Scientist: The target is a DUF3892 domain-containing protein from Paraburkholderia.

Target sequence: MALRIQVLCISKTNRQRRHEAISHIGGKNADGSRWNMREKDAINGIETGKWNFYVVGGGETADVFVWQTPQGHKYLRTGHDMTIADNLLGLPECPINGCR

Starting minibinder: NILSMKVKLSDAQIELFARAYELLLPVDPSAAELISMSVNPNGEISKLSYLMAKRKVLRSLKKYKGESPDLARMHKEAKKLFRQIRRQFKKAAQ

The predicted pose of the binder on its target:
């Protein structure tokens, strides 16, 4: 049983590989303030059942899943299948004042 | 600013918010959405978010408690939850 949290922005690395591309995810609270967290902390929250994350794009919602490379590197991506759009990577960059 | 003050929620409190979200989603989606926007993924809630959630969630649970025993029970549990959070804000303000 987990809360569904909308992700509004990401922080990108300078890495080109998809599994290394995102360092943080972020969003906005009901009071208008922003939250931000490291990708690895978001992964832990998903895996321990505390949170579910989603993205809104093109009028549709897309759930965020934990993906894993053959080498064991975990990362976040929308869609459970590679044929499904990567709506997380397409999000705008988080504002600096939204960082922890 | 007192309204931007945040308190850390326990795992049990977060779980109760998640249960309230699940129960309200079919009957009052806007109340359920407010829950998910009020508790950030760092497990914190601001005073302003708490006040907004308390008003909307308790009003909604009271309105719909007759729909099922689970909603009625959640109404009682939510009153306890918001009382606990109120005390946490009082302690943090000292």
């Amino acid at each position: 049983m987990a809360l569904r949290i909308q992700v509004l922005c990401i922080s990108k690395t300078n890495r080109q590989r998809r599994h290394e591309a995102i360092s943080h995810i972020g969003g906005k609270n009901a009071d208008g303030s922003r939250w931000n967290m490291r990708e690895k902390d978001a992964i832990n929250g998903i895996e321990t059942g505390k949170w579910n994350f989603y993205v809104v794009g093109g009028g549709e919602t897309a759930d965020v899943f934990v993906w894993q490379t053959p080498q064991g590197h975990k990362y976040l991506r929308t869609g459970h299948d590679m044929t499904i759009a990567d709506n997380l990577l397409g999000l705008p960059e988080c504002p600096i004042n939204g960082c922890r | 600013n007192i309204l931007s003050m945040k308190v850390k929620l326990s795992d049990a409190q977060i779980e109760l918010f998640a249960r309230a979200y699940e129960l309200l989603l079919p009957v009052d989606p806007s109340a359920a959405e407010l829950i998910s926007m009020s508790v950030n993924p760092n497990g914190e809630i601001s005073k302003l978010s708490y006040l907004m959630a308390k008003r909307k969630v308790l009003r909604s649970l009271k309105k719909y408690k007759g729909e099922s025993p689970d909603l009625a029970r959640m109404h009682k549990e939510a009153k306890k939850l918001f009382r606990q959070i109120r005390r946490q804000f009082k302690k943090a303000a000292q």

Every structure and effect on binding here is computed rather than measured, reflecting how a prediction model judges the interface.

What happens in the first trial, with binder replacements p.Asp11Glu and p.Val39Tyr?

Colleague: Predicted binding is reduced. In the starting design, our baseline, Asp11 forms a salt bridge with target Lys50, and loop residue Val39 rests against target Leu3 and Trp51. The variant cannot be placed reliably. Tyrosine may be too bulky, but the two effects are not separated.

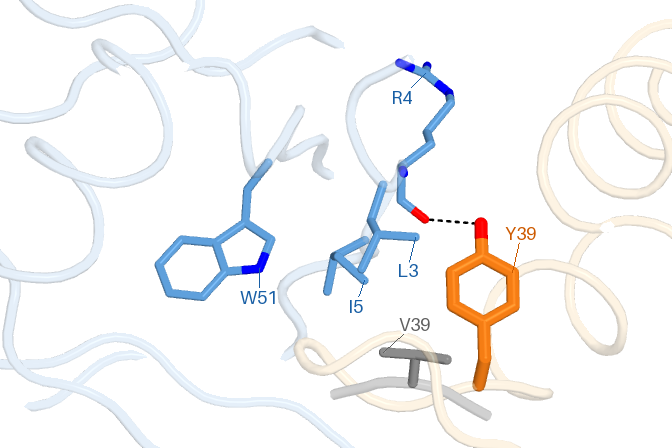
Binder p.Val39Tyr, with the old side chain gray, the new one orange, and target Leu3, Arg4, Ile5 and Trp51 blue. Throughout, dashed lines are the polar contacts of just the one model drawn; the text counts only contacts that most of the models share.

Scientist: What about p.Arg19Met with p.Pro41Phe?

Colleague: The calculation strongly disfavors them. Arg19, in the first helix, contacts target Met1. Loop residue Pro41 nestles among target Ile5, Trp35, Met37, Trp51 and Phe53, its backbone hydrogen-bonding to Trp51. No dependable complex emerges; phenylalanine might overfill that hydrophobic pocket, though either replacement could contribute.

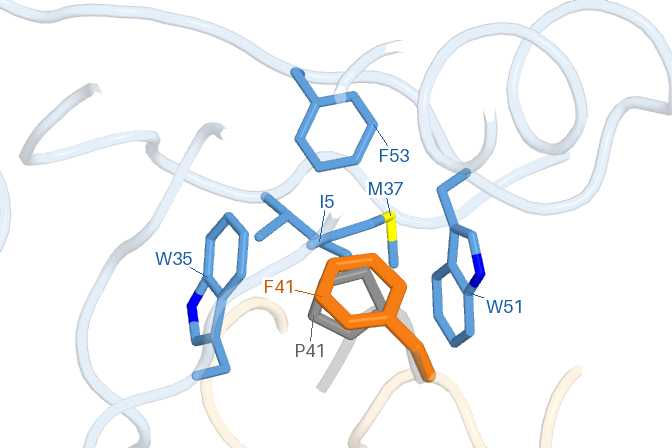
Binder p.Pro41Phe among target Ile5, Trp35, Met37, Trp51 and Phe53.

Scientist: And p.Ile35Trp, in the second helix?

Colleague: It is predicted to be highly deleterious. Ile35 only grazes target Leu3, yet tryptophan leaves the binding arrangement uncertain. So slight a contact does not explain the loss; perhaps the large ring disturbs the binder's own packing.

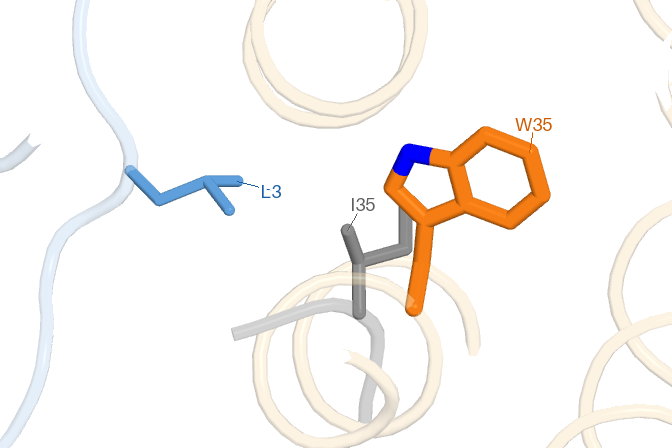
Binder p.Ile35Trp beside target Leu3.

Scientist: How do p.Met37Phe and p.Val39Tyr fare together?

Colleague: Predicted binding is greatly reduced. Binder Met37, in the second helix, lies against target Ala30, and their backbones share a hydrogen bond. The variant's contacts are unclear. Tyr39 now appears in two disfavored pairs, which casts suspicion on it without isolating it.

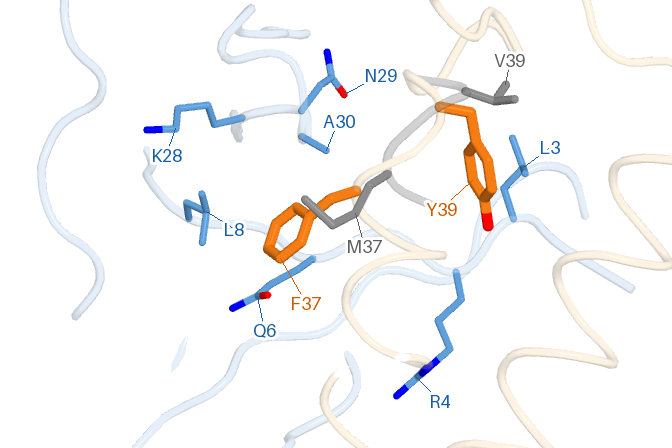
Binder p.Met37Phe and p.Val39Tyr near target Leu3, Arg4, Asn29 and Ala30.

Scientist: What does p.Pro41Ala do alone?

Colleague: It is strongly disfavored by the calculation, with no trustworthy placement on the target. Alanine offers less surface to the hydrophobic pocket and frees a backbone that proline restrains, so the ring probably supplies both fit and loop shape.

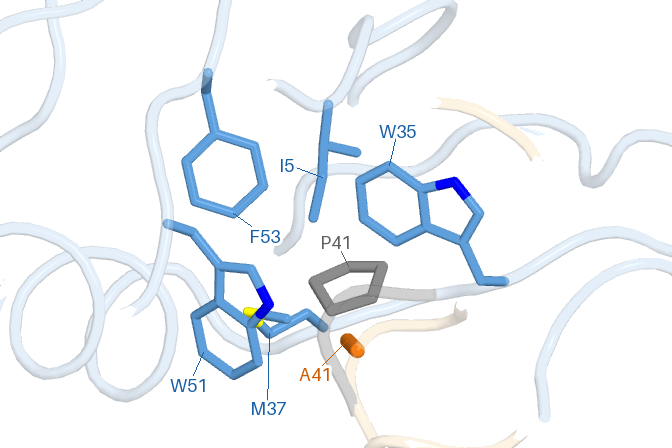
Binder p.Pro41Ala with target Ile5, Trp35, Met37, Trp51 and Phe53.

Scientist: And p.Asp11Phe, in the first helix?

Colleague: That is predicted to be neutral, so Asp11 stays. Phenylalanine trades the salt bridge for packing against target Lys50, whose side chain has a long nonpolar stretch. Elsewhere, hydrogen bonds to target Arg4 and Tyr54 appear, while binder Val39 and Pro41 lose packing against target Trp51. The salt bridge seems dispensable.

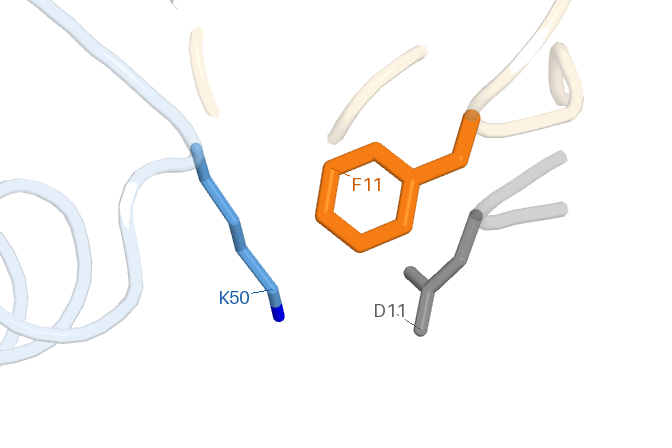
Binder p.Asp11Phe beside target Lys50.

Scientist: What comes of p.Phe17Lys with p.Ser46Asn?

Colleague: Predicted binding is sharply reduced. Phe17, in the first helix, brushes target Leu3, while Ser46, in the second strand, hydrogen-bonds to target Asp31. The new contacts cannot be established. A charge beside a hydrophobic surface may be costly, but asparagine could also matter.

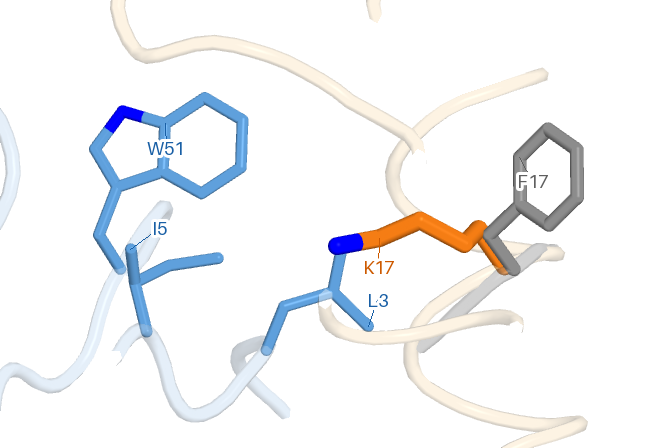
Binder p.Phe17Lys, overlaid on the baseline's pose, with target Leu3, Ile5 and Trp51.

Scientist: How about p.Ile14Val and p.Ser36Ala?

Colleague: Predicted binding is essentially unchanged, and neither is kept. In the first helix, the shorter valine gives up Ile14's contact with target Trp51. In the second, alanine lacks the hydroxyl that bonds Ser36 to the backbone of target Arg4. Binder Met52 gains contact with target Ala30, possibly compensating.

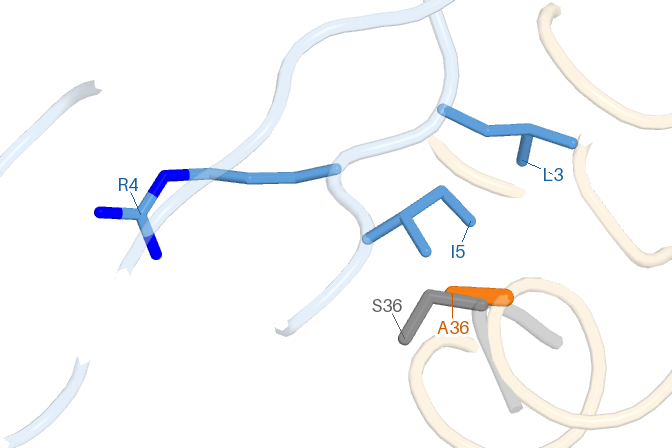
Binder p.Ser36Ala near target Leu3, Arg4 and Ile5.

Scientist: What does the trial of p.Met37Arg show?

Colleague: It is predicted to be neutral, leaving the baseline as it is. Arginine preserves both the packing and the backbone hydrogen bond with target Ala30, plausibly because its long stem can substitute for methionine.

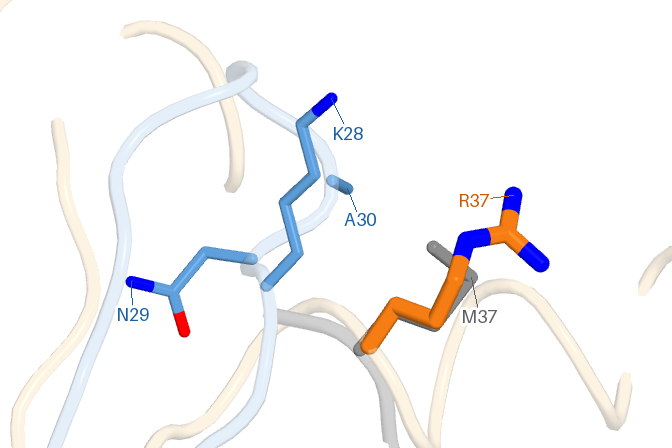
Binder p.Met37Arg alongside target Lys28, Asn29 and Ala30.

Scientist: And p.Val39Leu with p.Pro41Gln, both in the loop?

Colleague: The pair is heavily disfavored by the calculation, which finds no convincing complex. Leucine adds bulk where valine meets target Leu3 and Trp51, and glutamine replaces the pocket-filling proline with a flexible polar chain. Losing proline could suffice, judging by the alanine variant.

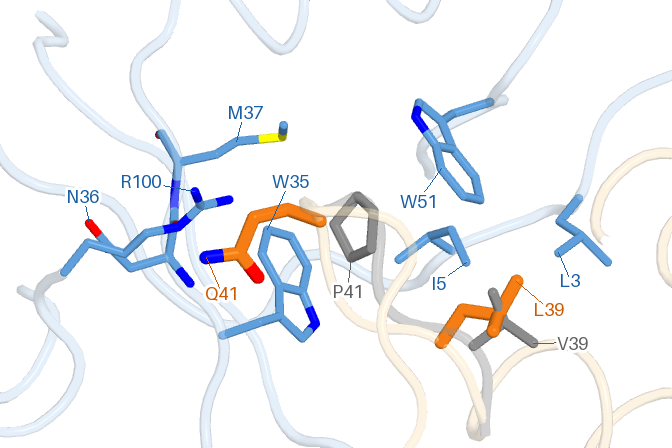
Binder p.Val39Leu and p.Pro41Gln, overlaid on the baseline's pose, with target Leu3, Ile5, Trp35, Met37 and Trp51.

Scientist: What about p.Leu34Val, in the second helix?

Colleague: It is predicted to be deleterious. Leu34's marginal contact with target Ala30 disappears, although binder Asn40 gains a hydrogen bond to target Asn29. These contacts explain little; valine's weaker preference for helices may be responsible.

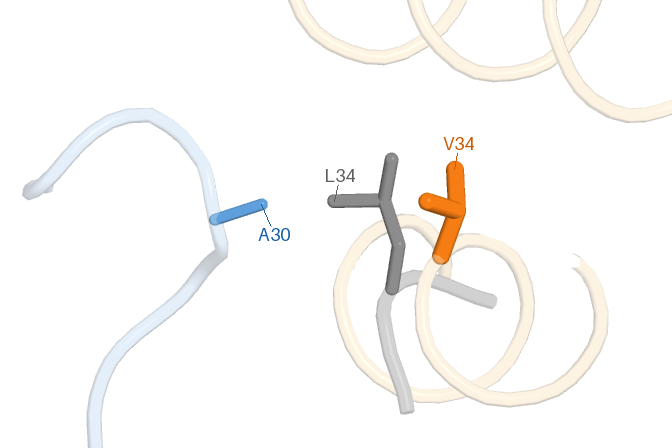
Binder p.Leu34Val near target Ala30.

Scientist: What if p.Met37Arg is combined with p.Ser46His?

Colleague: Predicted binding is improved, and both enter the baseline. Arg37 maintains the contacts with target Ala30. His46 exchanges serine's hydrogen bond for glancing contact with target Asn29, Asp31 and Ser33. Meanwhile, binder Asn40 gains a hydrogen bond to target Asn29, binder Ser49 bonds to the backbone of target Asp31, and binder Met52 meets target Ala30. Since arginine alone is neutral, histidine or the combination presumably helps.

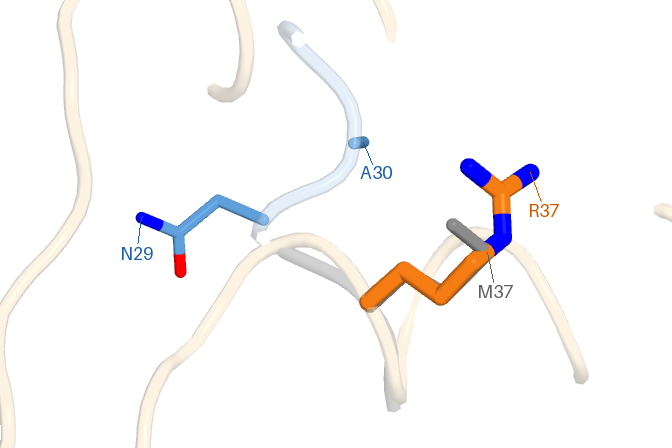
Binder p.Met37Arg with target Asn29 and Ala30.

Scientist: From that baseline, what does p.Tyr21Trp do?

Colleague: The calculation disfavors it. Tyr21, in the first helix, sits against target Leu3, which tryptophan hardly reaches. Binder Val39 also loses its contact with that leucine, suggesting that the larger ring unsettles nearby packing.

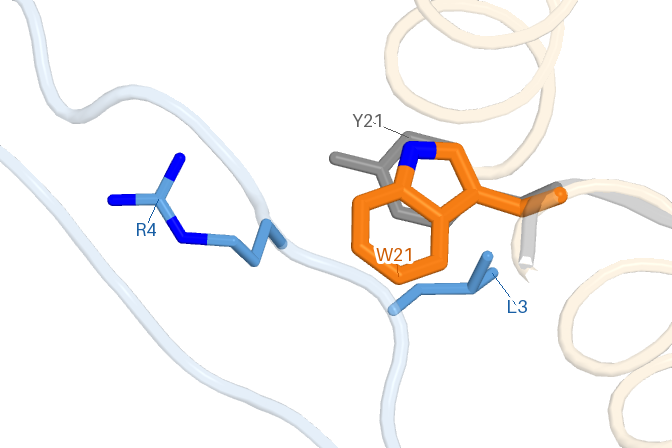
Binder p.Tyr21Trp beside target Leu3 and Arg4.

Scientist: And p.Ala18Asp, in the same helix?

Colleague: Predicted binding is reduced. Ala18 contacts target Met1 and Leu3, whereas aspartate contacts Ala2 and Leu3. Binder Val39 and Asn40 lose their respective interactions with target Leu3 and Asn29. A carboxylate probably suits this nonpolar patch poorly.

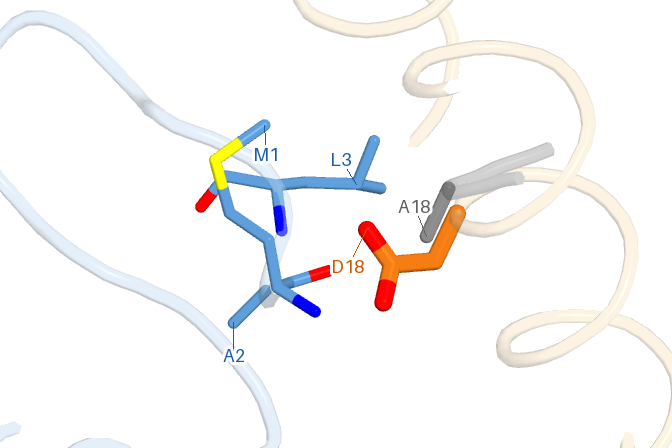
Binder p.Ala18Asp with target Met1, Ala2 and Leu3.

Scientist: How does p.Val39Trp fare?

Colleague: It is predicted to be severely deleterious. Valine fits against target Leu3 and Trp51, but with tryptophan the binder has no well-defined position. Together with the tyrosine and leucine pairs, this suggests limited room here.

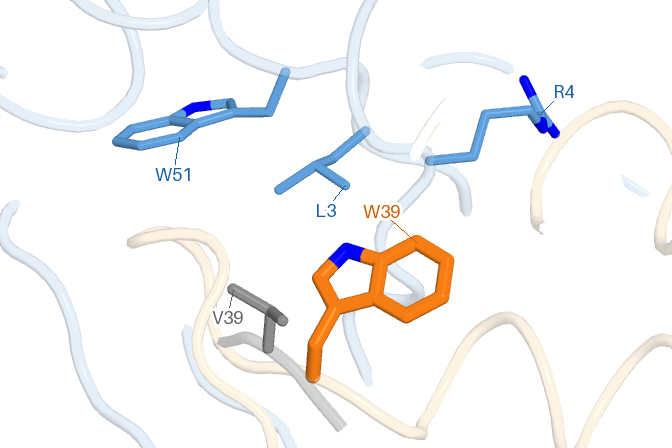
Binder p.Val39Trp near target Leu3, Arg4 and Trp51.

Scientist: And p.Asn42Phe, further along the loop?

Colleague: Predicted binding is greatly improved, making this the baseline. Asn42's hydrogen bond to the backbone of target Asn36 gives way to packing against target Asn36 and Met37. The ring probably extends the hydrophobic contact around binder Pro41. Binder Ile14 and Phe17 also settle against target Leu3, although some contacts are lost, including that of binder Val39 with target Trp51, and binder Lys6 approaches the similarly charged target Arg100.

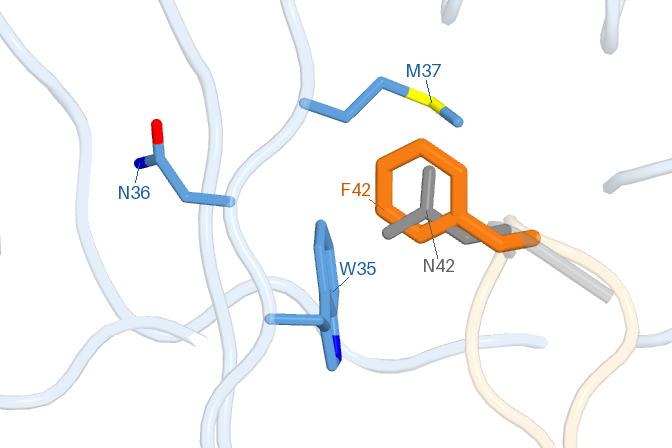
Binder p.Asn42Phe beside target Trp35, Asn36 and Met37.

Scientist: What happens on restoring serine with p.His46Ser?

Colleague: The reversal is predicted to be neutral, so His46 stays. Histidine's packing against target Asp31 and Ser33 becomes a hydrogen bond to Asp31. Binder Ser49 loses contacts with that aspartate, while binder Lys6 is no longer close to target Arg100. These changes may offset each other; with Phe42 present, histidine seems unnecessary.

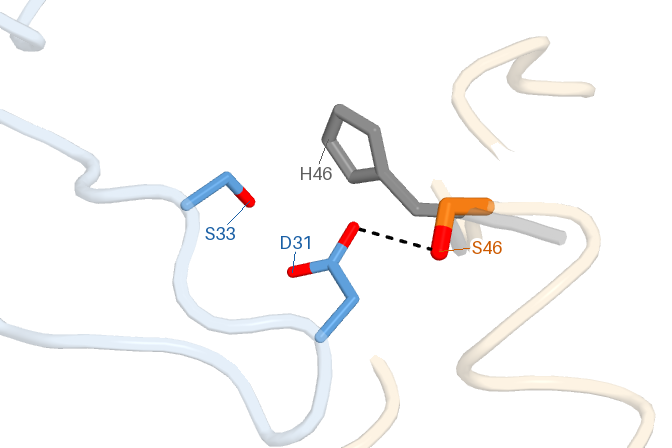
Binder p.His46Ser with target Asp31 and Ser33.

Scientist: Which design is best overall?

Colleague: The one carrying p.Met37Arg, p.Asn42Phe and p.Ser46His. Its interface is confidently modelled, and predicted binding is greatly improved over the start.

Final sequence: NILSMKVKLSDAQIELFARAYELLLPVDPSAAELISRSVNPFGEIHKLSYLMAKRKVLRSLKKYKGESPDLARMHKEAKKLFRQIRRQFKKAAQ

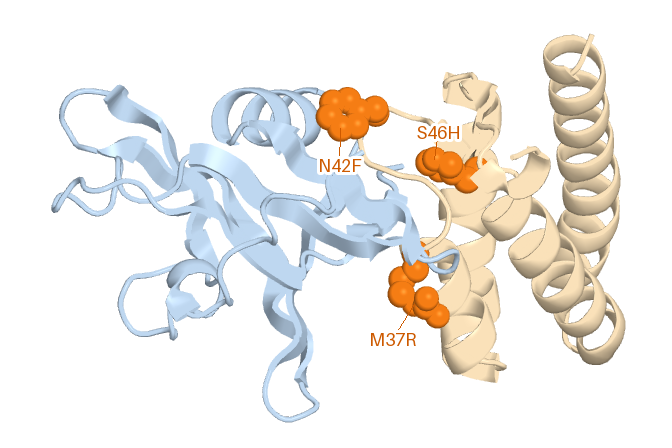
The final complex, with the target pale blue, the binder pale orange, and binder Arg37, Phe42 and His46 as orange spheres.

Scientist: So what does this target want from a binder?

Colleague: The predictions favor a loop that fits its hydrophobic surface: Pro41 in the pocket formed by target Ile5, Trp35, Met37, Trp51 and Phe53, an aromatic Phe42 alongside, and a compact Val39 against target Leu3. The binder's first helix covers target Met1 and Leu3 with nonpolar side chains, including Phe17 and the small Ala18.

Other binder positions are more tolerant. Position 37 bonds to target Ala30 through its backbone and accepts methionine or arginine. Position 46 takes serine or histidine near target Asp31, and position 11 takes aspartate or phenylalanine near target Lys50.

The predictions argue against replacing Pro41, enlarging Val39, putting aspartate at 18, or introducing tryptophan at 21 or 35. They also favor keeping Leu34 and Ile35, so a binder residue with little target contact is not necessarily free to change.